Researcher: What is the target, and where does the binder sit?

Modeller: It is a protein from Enterobacterales containing a C-type lysozyme inhibitor domain. The binder, a nanobody, lies across several of its strands and the adjoining loops. All structures and outcomes here are computed predictions, plausible but unverified by measurement.

Researcher: The target sequence is: MKKAIIATLAGFTLAGCSQFSHQTESPTEELHYQCGTLPLTITLDKPAQQVSMVLDGEQLKLKQIESASGTQYSDGHYTFWSKGNQAFVQRGENVIIDDCVQK

The starting nanobody is: QVQLAETGGGLVQPGGARTLSCAASESIINFPVMGWYRQAPGKPRELVAEIIGKRKKNYGDSLKGRFTISRDNAANTVNLQMNNLAPEDTALYYCNAIRIVGIDSYDYWGQGTQVTVSS

How do they meet?

Modeller: Numbering runs sequentially along each chain, without an antibody scheme. Binder V33 in CDR1, I52 in CDR2 and I100 in CDR3 gather around the target's aromatic W81 and F88. CDR2 also reaches target D98 and D99, while CDR3 hydrogen-bonds to target Q72, S74 and Q90. Each round changes the baseline, meaning the best binder so far.

Researcher: Characterise the binding outcome of I100E.

Modeller: Greatly impaired binding is predicted, so the baseline stays. I100 rests against target T79, W81, F88 and Q90, with a backbone hydrogen bond to Q90. The variant has no reliable placement, probably because burying a charge beside those rings is costly.

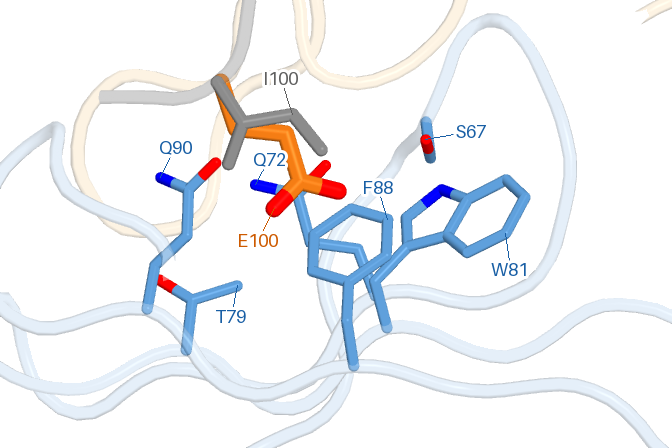
I100E laid onto the earlier pose near target W81, F88 and Q90, with the old side chain gray, the new one orange and target residues blue. Dashes in these pictures mark polar contacts in a single prediction; the description keeps to bonds found in a majority of the models.

Researcher: If V33S and I52R were made, would binding suffer?

Modeller: Yes, predicted binding suffers badly, and the pair is dropped. Both original residues touch target W81 and F88, and I52 also meets target K83. No convincing pose remains. Serine offers less nonpolar surface and arginine may repel K83, but their effects cannot be separated.

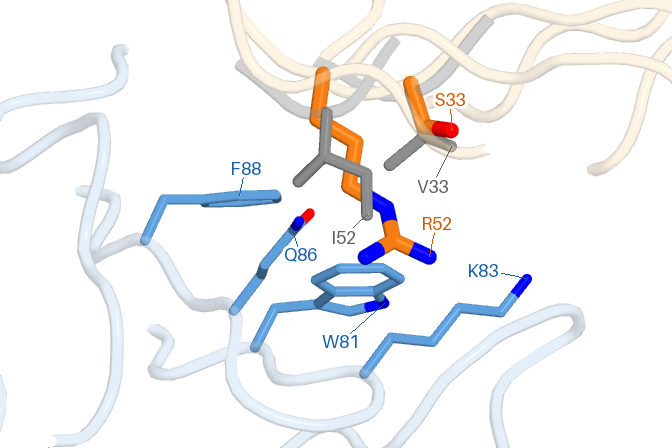
V33S and I52R laid onto the earlier pose, with target W81, K83 and F88.

Researcher: Report the expected outcome of R99F relative to the baseline.

Modeller: Likely comparable, so R99 stays. In CDR3, a salt bridge to target E93 gives way to packing against that same residue. Binder S105 gains a hydrogen bond to target Q72, while I100 leaves target T79. These exchanges may roughly cancel.

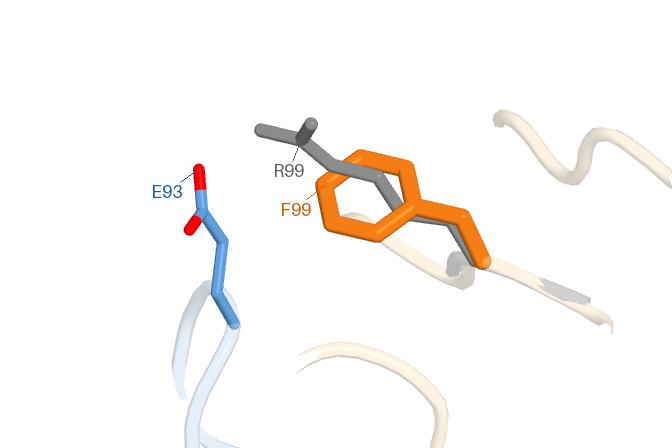
R99F beside target E93.

Researcher: Give me a call on binder V101T: keep, cut, or indifferent?

Modeller: Keep; predicted binding improves. Threonine preserves valine's contact with target E93, and its backbone now hydrogen-bonds to target Q72 and T79, taking over from binder G102. G102 gains a backbone bond to target G76 and S105 bonds to Q72, although I103 loses its packing against target I65. A similarly sized but more polar residue seems to let CDR3 settle differently.

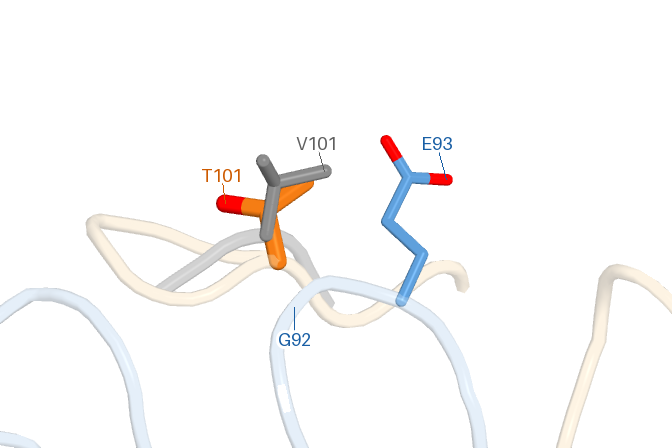
V101T beside target G92 and E93.

Researcher: With V33I and K54F, would the binder lose grip?

Modeller: No, its modelled grip tightens, and both join the baseline. I33 still meets target W81 and F88, with an extra carbon. F54 retains the backbone bond to target D98 and adds packing against target V95, while S105 loses its bond to target Q72. Better nonpolar coverage could explain the gain, though neither change is isolated.

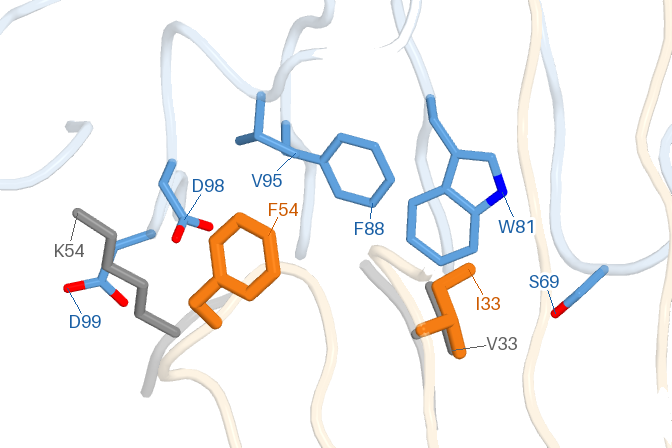
V33I and K54F with target W81, F88, V95 and D98.

Researcher: Any binding penalty from G53N with I100N?

Modeller: Yes, a large predicted penalty, so neither is kept. G53 in CDR2 only grazes target F88 and D98, whereas I100 lies against target W81, F88 and Q90. The variant cannot be placed with confidence. A polar amide may suit the aromatic patch poorly, and a side chain at 53 may crowd CDR2.

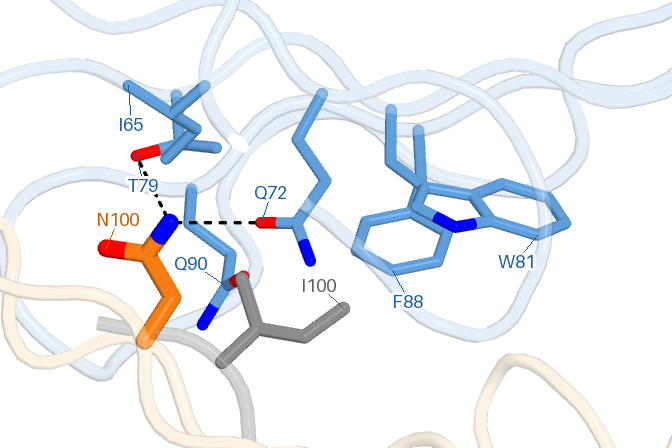
I100N with target W81, F88 and Q90.

Researcher: Characterise the outcome of I52D with R55Y.

Modeller: Severely impaired binding is expected, and the baseline stands. I52 covers target W81 and F88, and R55 forms a salt bridge with target D99; the variant finds no dependable pose. It puts an acid by the rings and removes a complementary positive charge, either of which could hurt.

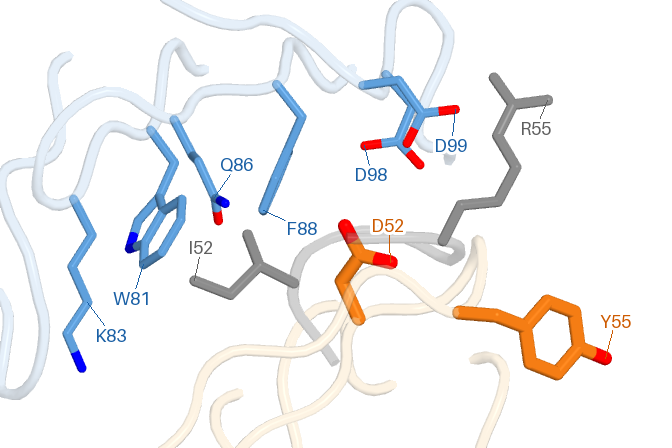
I52D and R55Y with target W81, F88 and D99.

Researcher: Would binding suffer with K56R?

Modeller: No, it is predicted to improve, and R56 is carried forward. In the baseline, this CDR2 lysine leans on target Q86. Arginine keeps that contact and adds a salt bridge to target D99, plausibly because its longer, broader charged end reaches the acid more easily.

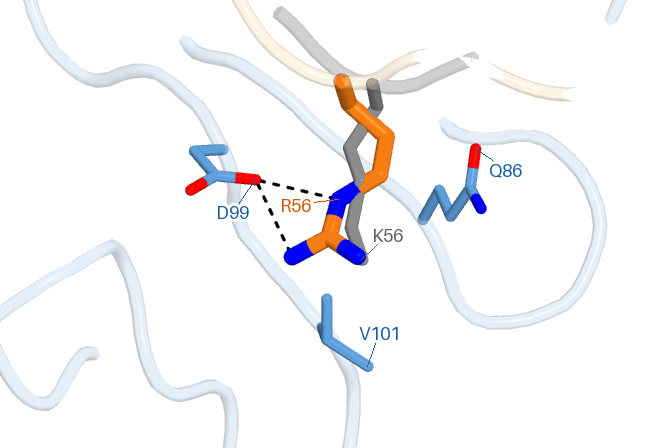
K56R with target Q86, D99 and V101.

Researcher: What is expected of I33L with F54V, relative to the baseline?

Modeller: Likely impaired binding, so I33 and F54 remain. Leucine touches target W81 and F88 as isoleucine does. V54 keeps the backbone bond to target D98 but rests against that residue instead of target V95. The cost could come from this shift, from leucine's different branching, or both.

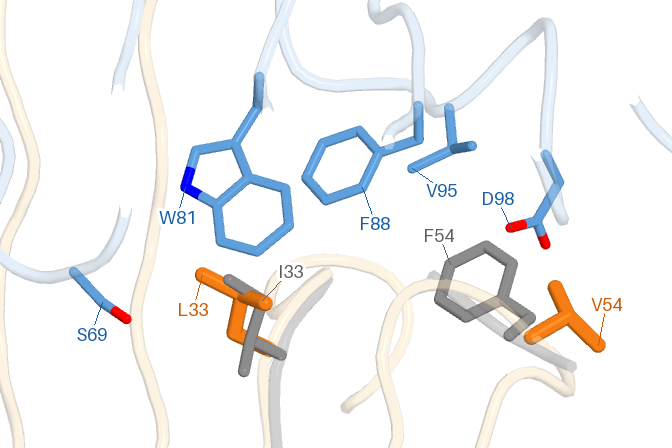
I33L and F54V with target W81, F88, V95 and D98.

Researcher: Your call on Y106L: keep, cut, or indifferent?

Modeller: Indifferent; computed binding is flat, and Y106 stays. This CDR3 tyrosine only brushes target A68, and leucine makes no lasting contact, as suits a peripheral position. Binder T101 loses its backbone bonds to target Q72 and T79, and the contacts do not explain why that carries no clear cost.

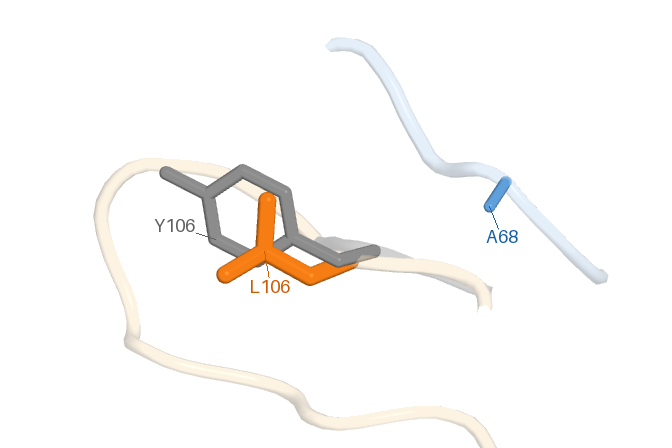
Y106L beside target A68.

Researcher: Would a G53F variant lose grip on the target?

Modeller: Yes, its predicted grip loosens sharply, so glycine stays. Where G53 scarcely meets target F88 and D98, phenylalanine presses against target V95 and D98. Neighbouring binder F54 loses both its V95 contact and its backbone bond to D98, and I100 leaves target W81. The ring appears to displace its neighbour, and new packing by binder I52 and R56 does not compensate.

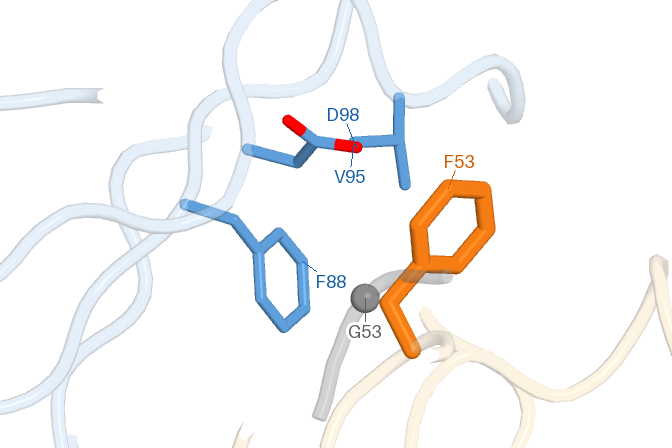
G53F with target F88, V95 and D98.

Researcher: Any penalty from I33F?

Modeller: Yes, a modelled penalty, and I33 is retained. Isoleucine sits against target W81 and F88, whereas phenylalanine only skims target W81 and K83. Binder I52 and R56 gain contacts, and T101 loses its bond to target T79. The larger, rigid side chain apparently cannot fit where isoleucine does.

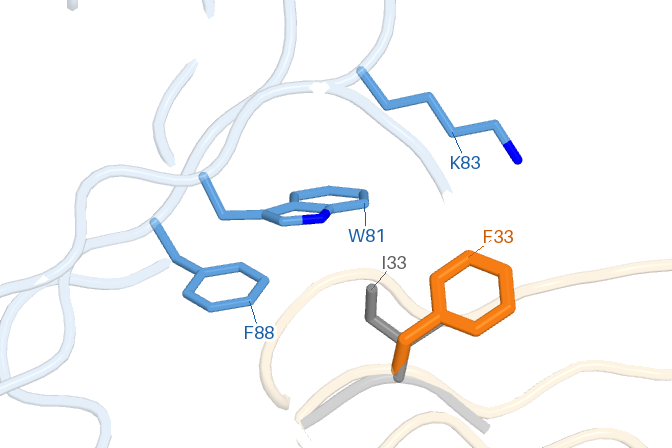
I33F with target W81, K83 and F88.

Researcher: Characterise the binding outcome of F54L.

Modeller: Essentially unchanged in the prediction, so F54 stays. Leucine gives up the packing against target V95 but preserves the backbone bond to target D98. That suggests the aromatic ring is dispensable, and that losing V95 contact alone is unlikely to explain the I33L and F54V result.

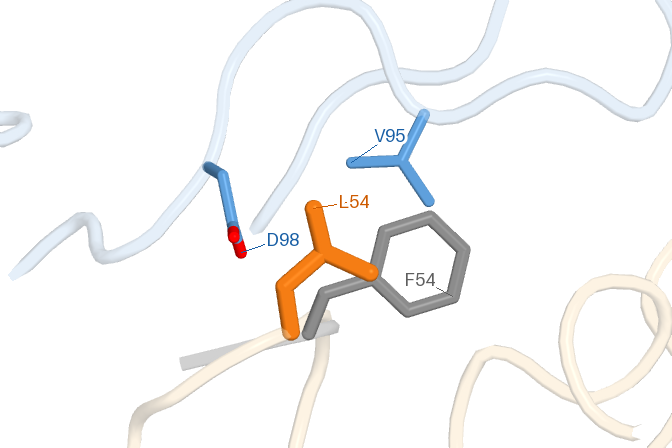
F54L with target V95 and D98.

Researcher: If I103R were made, would binding suffer?

Modeller: No, it is expected to hold steady, and the baseline is unchanged. Either side chain at this CDR3 position makes only glancing contact with target I65, though T101 loses its bond to target T79. The new charge can probably stay in water.

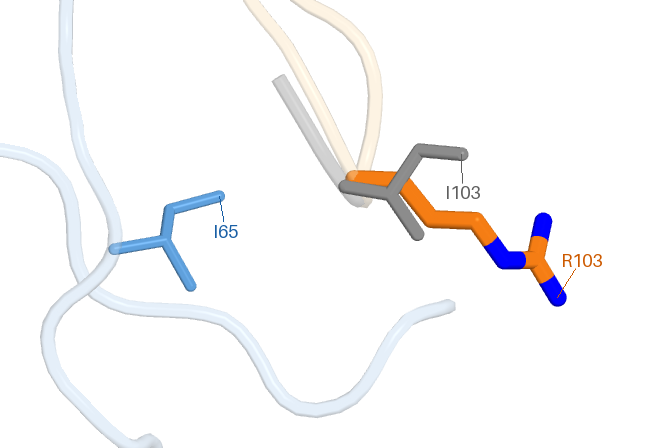
I103R beside target I65.

Researcher: Report the expected outcome of G53Y against the baseline.

Modeller: Likely much impaired, so it is dropped. Tyrosine replaces glycine's faint contacts with packing against target V95 and D98, while F54 again loses its hold on both. Binder I52, R56 and I98 pick up contacts, but these seem a poor exchange for disturbing this part of CDR2.

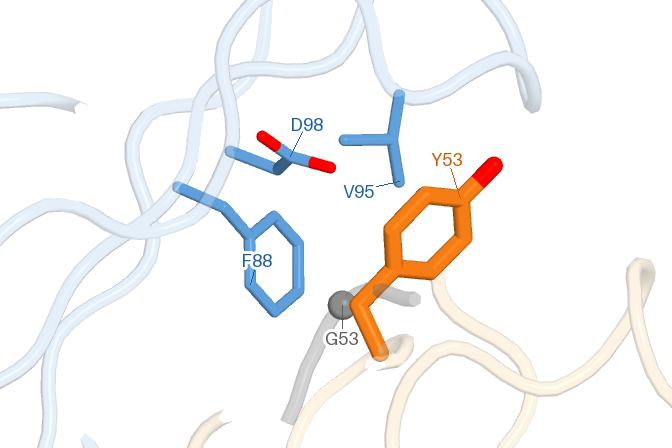
G53Y with target F88, V95 and D98.

Researcher: And G53V: keep, cut, or indifferent?

Modeller: Cut; predicted binding worsens, though less than with the aromatic rings. Valine lies against target F88, V95 and D98, where glycine makes little or no contact. F54 still loses its packing and backbone bond, and R56 leaves target Q86. Even a modest branched side chain seems to crowd the loop.

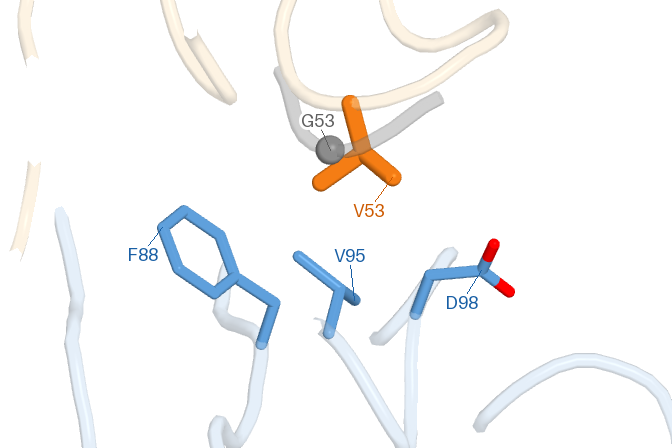
G53V with target F88, V95 and D98.

Researcher: Would I100V with G102P loosen the binder's grip?

Modeller: No, the computed grip tightens, and both enter the baseline. V100 no longer packs against target W81 and F88 but keeps its contact and backbone bond with target Q90. P102 preserves glycine's backbone bond to target S74 and adds packing against target G76, H77 and G92. Elsewhere, R56 reaches target V101 and binder T101 loses its bond to target T79. Proline may supply useful surface and stiffen CDR3, but the gain belongs to the pair.

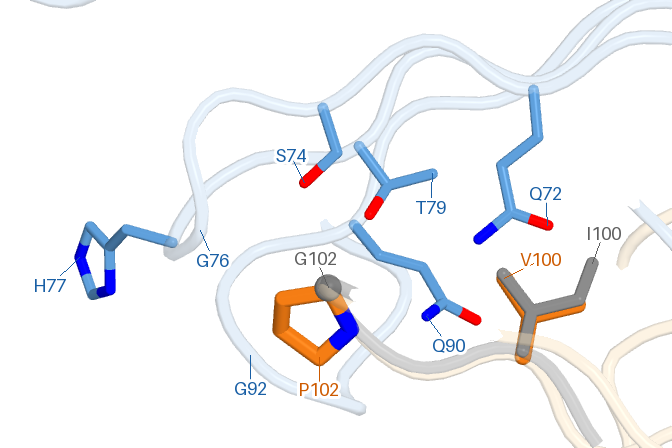
I100V and G102P with target S74, G76, H77, Q90 and G92.

Researcher: Any binding penalty from G53F on this baseline?

Modeller: Yes, a penalty is predicted, and G53 stays. The ring again replaces glycine's slight contacts with packing against target V95 and D98, and F54 loses its V95 contact and D98 bond. I52 gains contact with target Q86. The CDR3 changes apparently leave the crowding in CDR2 unresolved.

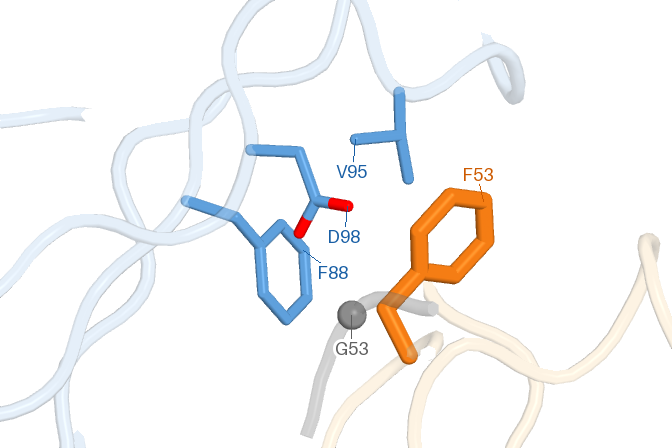
G53F beside target F88, V95 and D98.

Researcher: Which design comes out best overall?

Modeller: The one carrying V33I, K54F, K56R, I100V, V101T and G102P. It is predicted to bind far better than the start, with a confidently modelled interface.

Its sequence is: QVQLAETGGGLVQPGGARTLSCAASESIINFPIMGWYRQAPGKPRELVAEIIGFRRKNYGDSLKGRFTISRDNAANTVNLQMNNLAPEDTALYYCNAIRVTPIDSYDYWGQGTQVTVSS

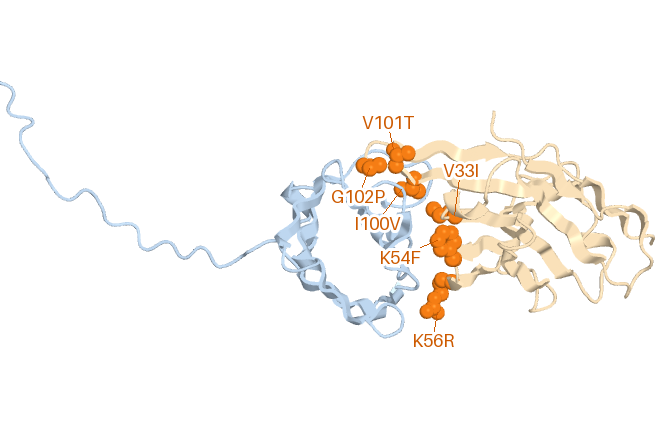
The whole final complex, with the target pale blue, the binder pale orange and side chains that differ from the start as orange spheres.

Researcher: What does this target want from a binder?

Modeller: The predictions favor medium-sized nonpolar side chains over target W81 and F88, supplied by binder P32, I33 and I52. Around that patch, the favored design pairs opposite charges: binder E50 with target K83, R56 with target D99, and R99 with target E93, although phenylalanine does about as well at binder 99. In CDR2, the preference is for glycine at 53 and phenylalanine or leucine at 54, whose backbone bonds to target D98.

In CDR3, they favor a nonpolar residue at 100 against target Q90, threonine at 101, and proline at 102 when paired with V100, with backbone bonds to target Q72, S74 and Q90. Binder positions 103 and 106 look more permissive, on one substitution each.

They argue against glutamate at 100, phenylalanine at 33 and, from paired changes only, polar or charged replacements at 33 and 52. Most consistently, they disfavor added bulk at 53, where new contacts come at the expense of the neighbouring residue's hold on the target.